Researcher: The surface this antibody Fv covers on large ribosomal subunit protein eL8 is made up of helices, an adjoining loop and the N-terminal tail.

The target sequence is: MEKSYVKFETPEDVSQKALDLVESSYRTGKVKKGTNEVIKSIERGESKLVVIAEDVNPPEVVYYLPSLCEDKKVPYVYVKKKADLGSKVGIASAASVSIVDYGKNEELYKSIVSALEQIKK

The starting design is: VH: QVQLVQSGAEVKKPGASVKVSCKAFGYTFTDNSIHWVRQAPGQGLEWVGWILPEYGVTRYAQKFQGRVTMTRDTSISTAYMELSRLRSDDTAVYYCARRSLDEDYGGVSWGQGTMVTVSS VL: DIQMTQSPSSVSASVGDRVTIACQASQYINDYLNWYQQRPGKAPQLLIYKADSLESGVPSRFSGSGSGTDFTLTINSLQPEDFATYYCQQDSDVPYTFGGGTKLEIK

Structure prediction before any mutation:
């Protein structure tokens, strides 16, 4: 059973692409980690994609993110485990990550966004 | 030492509104969520909603959506719950509770409760 | 909404007895379950969080167990101050619903 902040089912291949993009953007671009920094990046118009873990507890840590992303027209996507997300940005776990600059990974980024647009239809 | 101090008892007529305050002591107000829970006389506990004081973000139980507003004033470490269009079945003790956002630690502390009586 | 079913609704016991209280969730909640004690006229107090973790200052005669959908609060060697109402609450997802309560009375 999904948590209520999980607004749609993300196919596993899309989640894996999101993890790959987070990792490559961490290395060659710019990412924000930690809920406060993620929120700030969305509000400032800097965020290109927000990645949210599905196993966050307490859920109020990330509960606001889907609504904020929708309001600011920022794409967002889910991954199953905060531990997997954290490992891509050099920490034990991360509830969410914001990709501010995907660097040379534009094609992977566009693939994810295209898939998300199909899911929302 | 964590302490939540709530405003005093209220008596209201149906159709009115009530605003209950909850002042926090002994912890960093903006690093914890505040939940509101009510208990009708002789009944169990019912979750009303929460507020994240840092950003003022709220979530309400569906049955209260449209009638409840939760706010806060971070300068005085105080959360508020306002319930409008009161009915007699809104008669209850209303509690605020602070909850730690770190799942590895407890940290649920309750206010003393505020009795709200709605009578015609 | 996640429904929490508590049983029994009341229990009579003597000082020194062992009491168990059950709580069932209508769906999987992992170990995101809290237990509270409420004495008459008082606010609830946290006893157990995350199914089996004892809150600071709570006597070791209280213990919690379970995961998934089935949870138990156990009170070993009841003391006079333990006669109260006990509630479970899931905090896996909103709304953070409570069980109906179990009133523990002196036999």
């Amino acid at each position: 059973m999904e948590k209520s902040y999980v607004k749609f089912e993300t196919p596993e291949d899309v989640s894996q692409k999101a993890l790959d993009l987070v990792e490559s953007s961490y290395r060659t671009g710019k990412v924000k980690k930690g809920t406060n920094e993620v929120i700030k990046s969305i509000e400032r118009g800097e965020s290109k994609l927000v990645v949210i873990a599905e196993d966050v507890n307490p859920p109020e840590v990330v509960y606001y993110l889907p609504s904020l992303c929708e309001d600011k027209k920022v794409p967002y996507v889910y991954v199953k485990k905060k531990a997997d997300l954290g490992s891509k940005v050099g920490i034990a776990s991360a509830a969410s990550v914001s990709i501010v600059d995907y660097g040379k990974n534009e094609e992977l980024y566009k693939s994810i966004v295209s898939a998300l647009e199909q899911i929302k239809k | 030492q964590v302490q939540l101090v709530q405003s005093g008892a209220e008596v209201k007529k149906p159709g009115a509104s009530v605003k209950v305050s909850c002042k926090a002591f002994g912890y960093t107000f903006t690093d914890n969520s505040i939940h509101w829970v009510r208990q009708a006389p002789g009944q169990g506990l019912e979750w009303v909603g929460w507020i994240l004081p840092e950003y003022g973000v709220t979530r309400y139980a569906q049955k209260f959506q449209g009638r409840v507003t939760m706010t806060r004033d971070t300068s005085i470490s105080t959360a508020y719950m306002e319930l409008s269009r009161l009915r007699s079945d809104d008669t209850a003790v209303y509690y605020c509770a602070r909850r730690s956002l770190d799942e590895d630690y407890g940290g649920v502390s309750w206010g003393q409760g505020t009795m709200v009586t709605v009578s015609s | 909404d996640i429904q929490m079913t508590q049983s029994p609704s009341s229990v009579s016991a003597s000082v020194g007895d062992r009491v168990t209280i059950a709580c069932q969730a209508s769906q999987y909640i992992n170990d995101y379950l809290n237990w509270y004690q409420q004495r008459p006229g008082k606010a609830p107090q946290l006893l157990i969080y995350k199914a089996d973790s004892l809150e600071s200052g709570v006597p070791s005669r209280f213990s919690g167990s379970g995961s998934g959908t089935d949870f138990t609060l156990t009170i070993n060697s009841l003391q006079p101050e333990d006669f109260a109402t006990y509630y479970c609450q899931q905090d896996s997802d909103v709304p953070y619903t409570f069980g109906g309560g179990t009133k523990l009375e002196i036999k």

Modeller: All structures and outcomes here are computed, with no experimental confirmation. H: and L: mark the binder's heavy and light chains, target residues have no prefix, and numbering is sequential along each chain.

At the start, Glu60 takes hydrogen bonds from H:Ser33, H:His35 and L:Tyr96 and forms a salt bridge with H:Arg99. CDR-H2 covers Ile39, Tyr63 and Tyr64, while CDR-L3 reaches the tail.

Researcher: Would H:W50N with H:V57F, both in CDR-H2, make it bind any differently?

Modeller: Yes, more strongly, by prediction. H:Trp50 lies against Glu60 and Tyr63, whereas the smaller asparagine only brushes Glu60 and Tyr64. H:Phe57 keeps valine's contact with Tyr64, which H:Leu52 now also meets. This step cannot separate the two mutations, and both are carried forward.

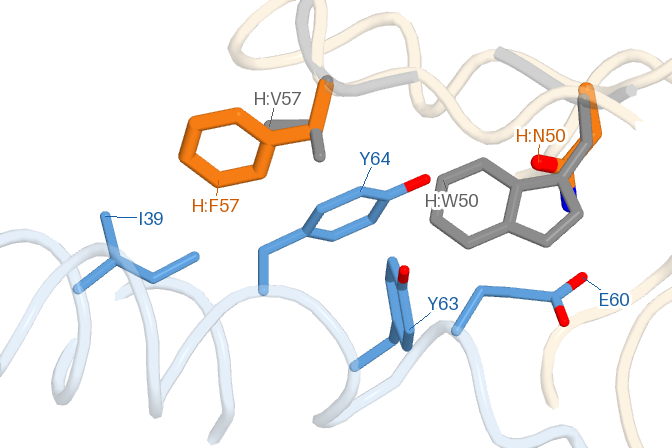
H:W50N and H:V57F near Ile39, Glu60, Tyr63 and Tyr64, with old side chains gray, new ones orange and target residues blue. Here and below, any dashes link polar atoms that lie close in one sampled model; some don't hold up in repeat predictions, and the text doesn't count them.

Researcher: Is adding H:L52Y and L:D91Y a gain or a loss?

Modeller: A large predicted loss. H:Leu52 rests on Glu60 and Tyr64, and L:Asp91 in CDR-L3 has a backbone hydrogen bond with Asn57. The variant cannot be placed reliably. Crowding by either new ring is a possible cause.

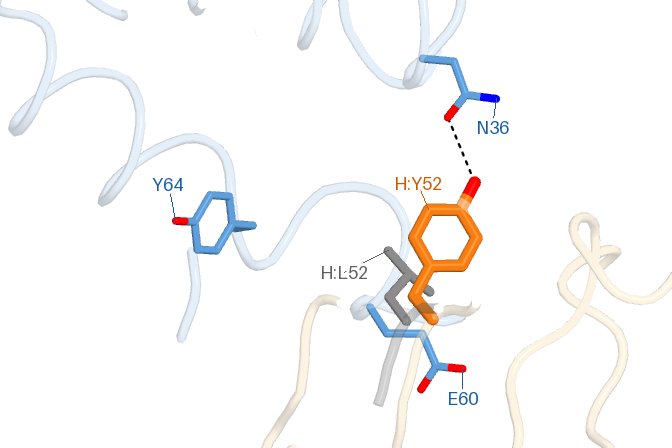
H:L52Y with Asn36, Glu60 and Tyr64.

Researcher: Would L:Q27R outcompete the best design so far?

Modeller: Plausibly not; they are modelled as evenly matched. This CDR-L1 glutamine has no stable contact, and arginine only grazes Glu2. H:Asn50 gains a hydrogen bond to Glu60 while H:Leu52 leaves Tyr64. The position seems peripheral, and glutamine stays.

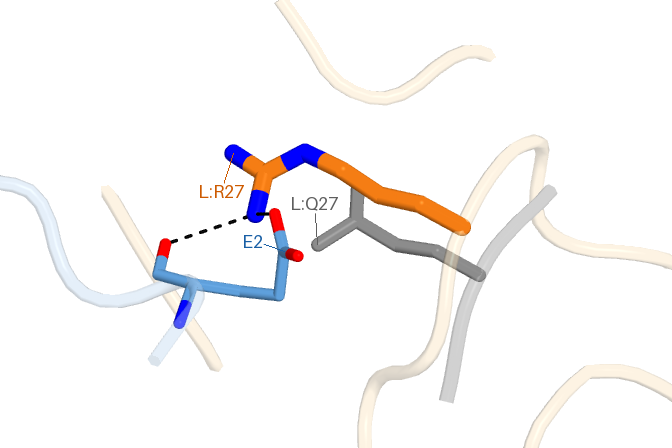
L:Q27R beside Glu2.

Researcher: Would H:R99V, in CDR-H3, tighten or loosen the grip?

Modeller: Loosen it, the prediction says. Arginine lies against Pro58 and pairs with Glu60, while valine holds neither. Glu60 also loses its contacts with H:Ser33 and H:Leu101, though L:Asp91 gains a hydrogen bond to Asn57. Valine is probably too short to fill this space.

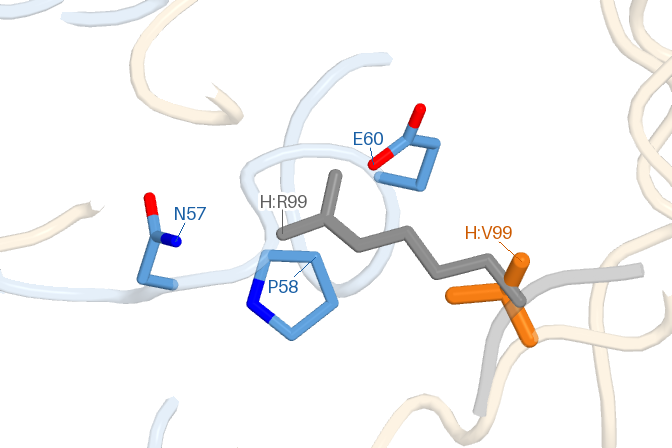
H:R99V with Asn57, Pro58 and Glu60.

Researcher: Would H:Y55M change how it binds?

Modeller: Yes, it is expected to bind more weakly. The CDR-H2 tyrosine sits against Ile39, and the methionine variant has no dependable bound structure. A flexible hydrophobic chain alone may not be enough here.

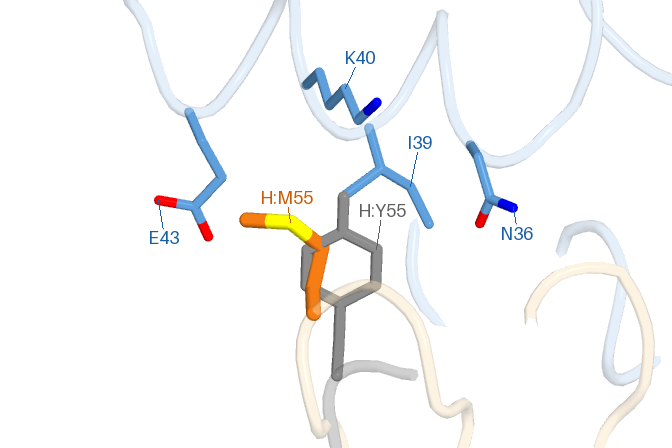
H:Y55M with Asn36, Ile39, Lys40 and Glu43.

Researcher: Do you see H:R99P as a gain or a loss?

Modeller: A large computed loss. No trustworthy complex shows what replaces arginine's contacts with Pro58 and Glu60. Proline removes both reach and charge, and its ring constrains the backbone, which may distort CDR-H3.

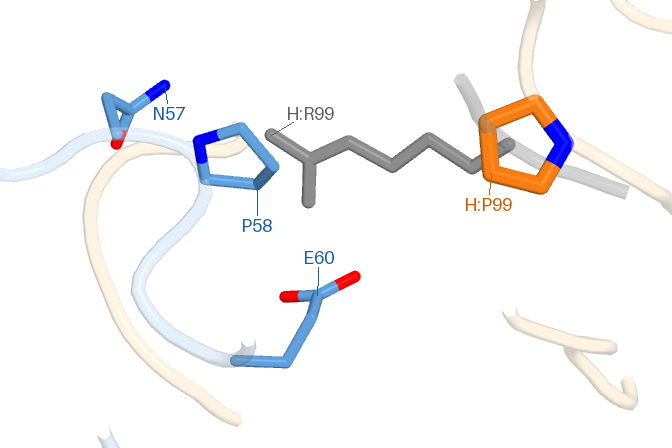
H:R99P overlaid on the earlier design's pose, with Asn57, Pro58 and Glu60.

Researcher: Would H:E103D win a competition with the best design so far?

Modeller: Probably not; the predictions are about level. The shorter CDR-H3 acid keeps the salt bridge to Lys82 and adds contact with Asn57. H:Thr58 gains a backbone hydrogen bond with Tyr64, but H:Arg99 loses its salt bridge to Glu60. These shifts may cancel, and glutamate stays.

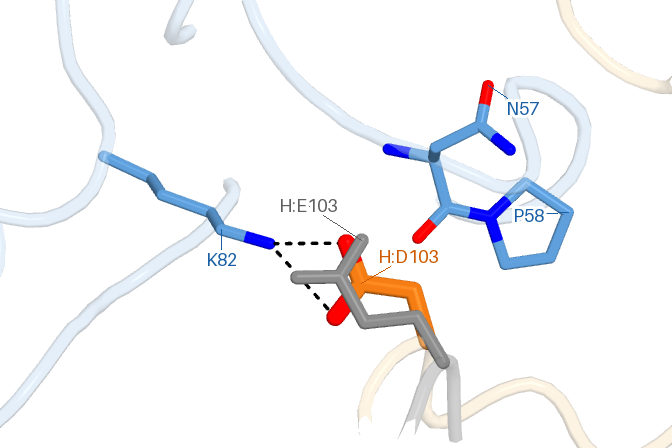
H:E103D with Asn57, Pro58 and Lys82.

Researcher: Does H:N50K tighten or loosen the hold?

Modeller: It is predicted to loosen it greatly. Asparagine sits lightly against Glu60 and Tyr64, and with lysine the binder's placement is uncertain. Despite the nearby acid, there may be no room to bury a long, charged chain.

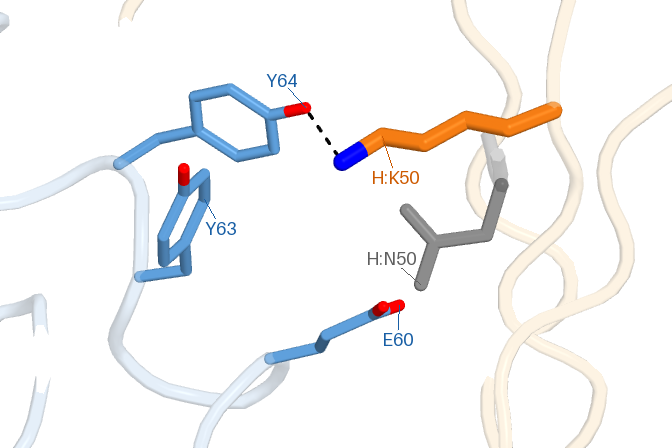
H:N50K with Glu60, Tyr63 and Tyr64.

Researcher: Would H:F57L together with L:Y32F bind any differently?

Modeller: Yes, far more weakly, as modelled. H:Phe57 contacts Tyr64, and L:Tyr32 in CDR-L1 contacts Asn57. One mutation removes an aromatic ring and the other a hydroxyl, but they come together and give no reliable structure, so neither can be singled out.

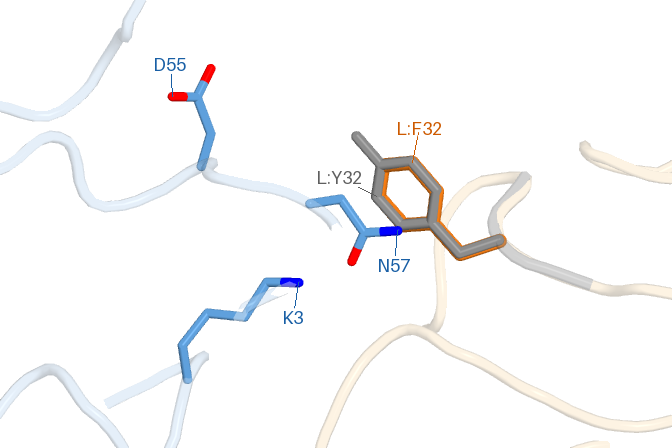
L:Y32F overlaid on the earlier design's pose, with Lys3, Asp55 and Asn57.

Researcher: Is the reversion H:F57V a gain or a loss?

Modeller: Seemingly neither; it computes as a wash. Valine still meets Tyr64 and also touches Tyr63. Glu60 trades hydrogen bonds from H:Ser33 and H:His35 for one from H:Asn50, and H:Leu52 leaves Tyr64. This variant differs from the start only by H:W50N, suggesting that mutation supplies most of the first step's gain. Phenylalanine stays.

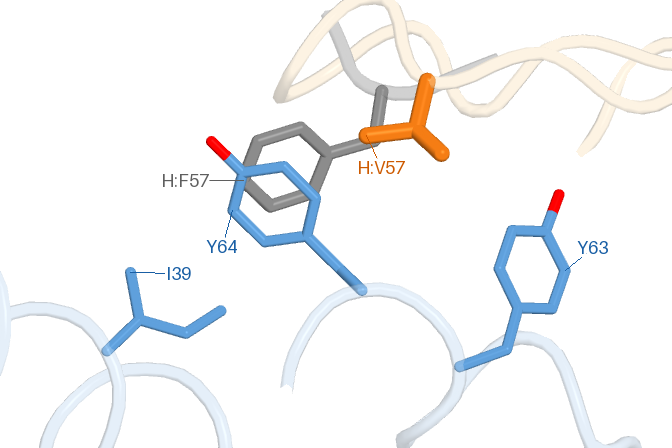
H:F57V with Ile39, Tyr63 and Tyr64.

Researcher: Would L:Y32S outcompete the best design so far?

Modeller: Plausibly not; predicted binding is similar. Serine replaces the ring's packing against Asn57 with a hydrogen bond, which suits that polar amide. L:Asp91 also gains a bond to Asn57 and H:Glu103 settles against Lys82, while H:Arg99 loses its salt bridge. The mutation is not kept.

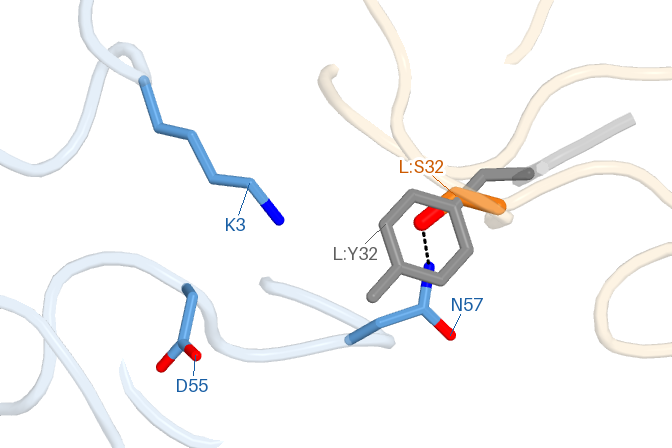
L:Y32S with Lys3, Asp55 and Asn57.

Researcher: Would H:L52K combined with L:Y32S tighten or loosen the grip?

Modeller: Loosen it sharply, by prediction. Leucine's contacts with Glu60 and Tyr64, and tyrosine's with Asn57, give way to an uncertain arrangement. Since L:Y32S alone is about neutral, H:L52K is the likely cause, perhaps because it buries a charge where leucine fits snugly.

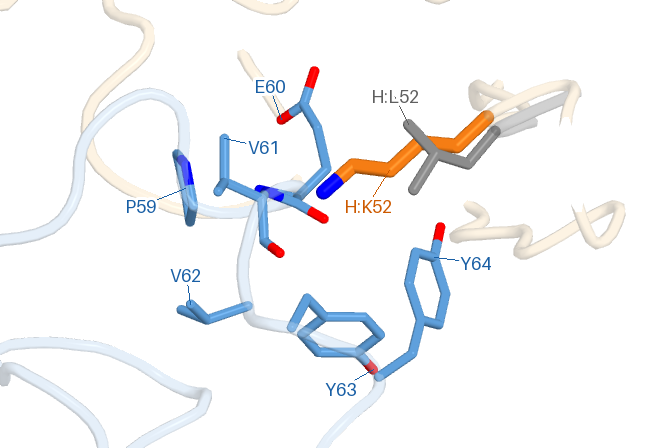
H:L52K overlaid on the earlier design's pose, with Pro59 through Tyr64.

Researcher: Would H:L101E alter binding?

Modeller: Yes, it is expected to be much weaker. This CDR-H3 leucine nestles against Pro58, Glu60 and Val61, and the variant has no convincing placement. Glutamate would plausibly be repelled by Glu60 and poorly matched to the two nonpolar residues.

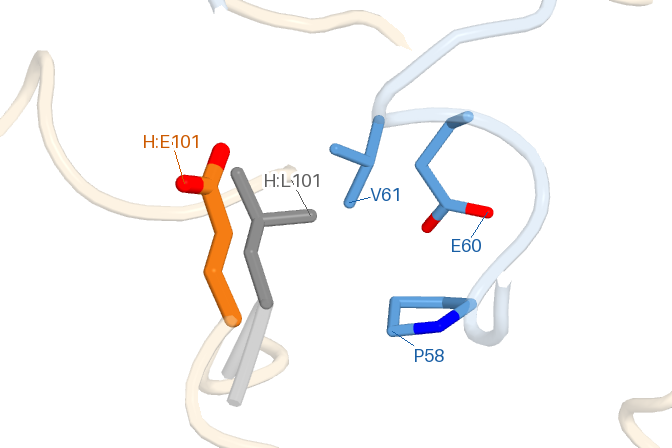
H:L101E overlaid on the earlier design's pose, with Pro58, Glu60 and Val61.

Researcher: Is H:Y55R a gain or a loss?

Modeller: A predicted gain. Arginine keeps tyrosine's contact with Ile39 and adds a salt bridge to Glu43. Glu60 gains a hydrogen bond from H:Asn50 but loses its contacts with H:Ser33, H:His35 and H:Leu101. The site seems to suit a side chain that packs and has a polar tip, which methionine lacks. H:Y55R is carried forward.

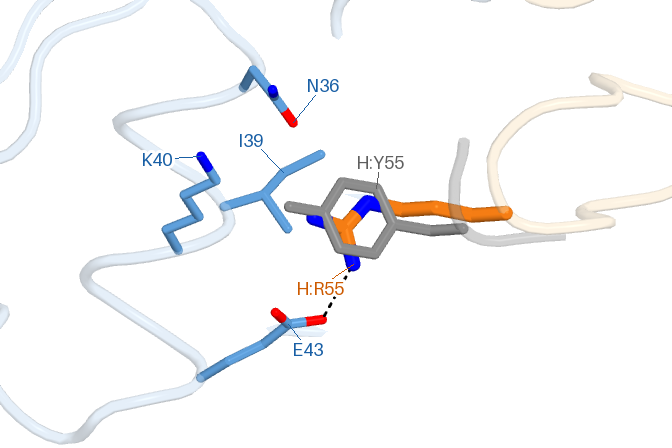
H:Y55R with Asn36, Ile39, Lys40 and Glu43.

Researcher: With H:Arg55 in place, would H:E103D outcompete the best design so far?

Modeller: No, it is predicted to lose. Aspartate again keeps the Lys82 salt bridge and adds contact with Asn57, so the contacts do not explain the drop. A mutation that is neutral in one background need not be in another.

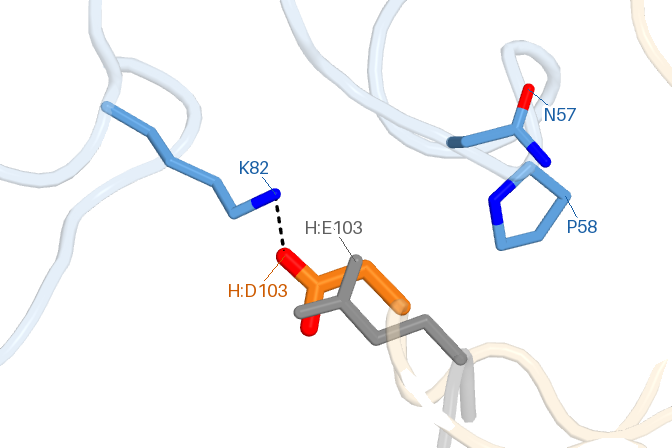
H:E103D beside Asn57, Pro58 and Lys82.

Researcher: Would H:R59K, in CDR-H2, tighten or loosen the hold?

Modeller: Tighten it, as modelled. Lysine still lies against Tyr63, though it gives up arginine's hydrogen bond there and sits near the like-charged Lys7. Meanwhile H:Asn50 bonds to Tyr63, and H:Ser33 and H:His35 regain their bonds to Glu60. The benefit may be indirect, with the slimmer side chain letting its neighbours settle. It is kept.

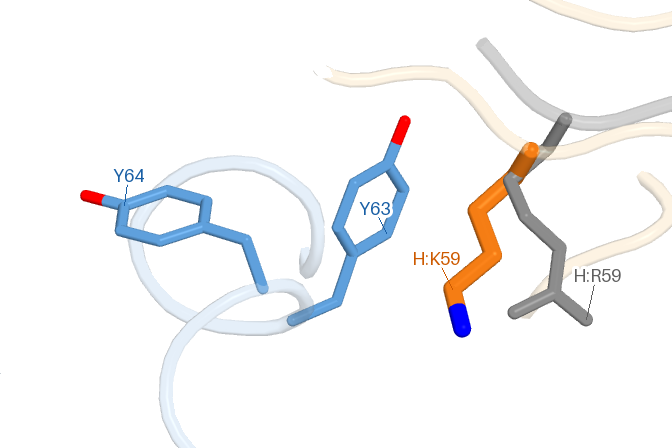
H:R59K with Tyr63 and Tyr64.

Researcher: Which design is best overall?

Modeller: The one carrying H:W50N, H:Y55R, H:V57F and H:R59K. It is predicted to bind far better than the start, with a confidently modelled interface.

Its sequence is: VH: QVQLVQSGAEVKKPGASVKVSCKAFGYTFTDNSIHWVRQAPGQGLEWVGNILPERGFTKYAQKFQGRVTMTRDTSISTAYMELSRLRSDDTAVYYCARRSLDEDYGGVSWGQGTMVTVSS VL: DIQMTQSPSSVSASVGDRVTIACQASQYINDYLNWYQQRPGKAPQLLIYKADSLESGVPSRFSGSGSGTDFTLTINSLQPEDFATYYCQQDSDVPYTFGGGTKLEIK

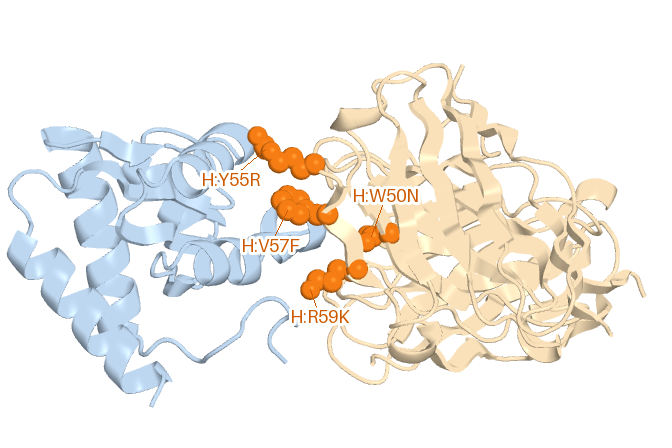
The whole final complex, with the target pale blue, the binder pale orange and the side chains that differ from the start as orange spheres.

Researcher: What does this target want from a binder?

Modeller: The predictions favor surrounding Glu60 with hydrogen-bond donors: H:Ser33, H:His35, L:Tyr96 and a compact H:Asn50. Around them, they favor leucines at H:52 and H:101, and the long H:Arg99 against Pro58, even without its salt bridge. Tyr64 accepts phenylalanine or valine at H:57, and lysine is preferred to arginine at H:59 beside Tyr63.

At the edges, they favor complementary charges, with H:Arg55 reaching across Ile39 to Glu43 and H:Glu103 meeting Lys82. Asn57 accepts tyrosine or serine at L:32. L:Ser92 and L:Asp93 hold the tail, though no step varies them.

They disfavor lysine at H:50, glutamate at H:101, valine or proline at H:99, methionine at H:55, and aspartate at H:103 once H:Arg55 is present. Charge or extra bulk at H:52 also looks risky, although that evidence comes only from paired mutations.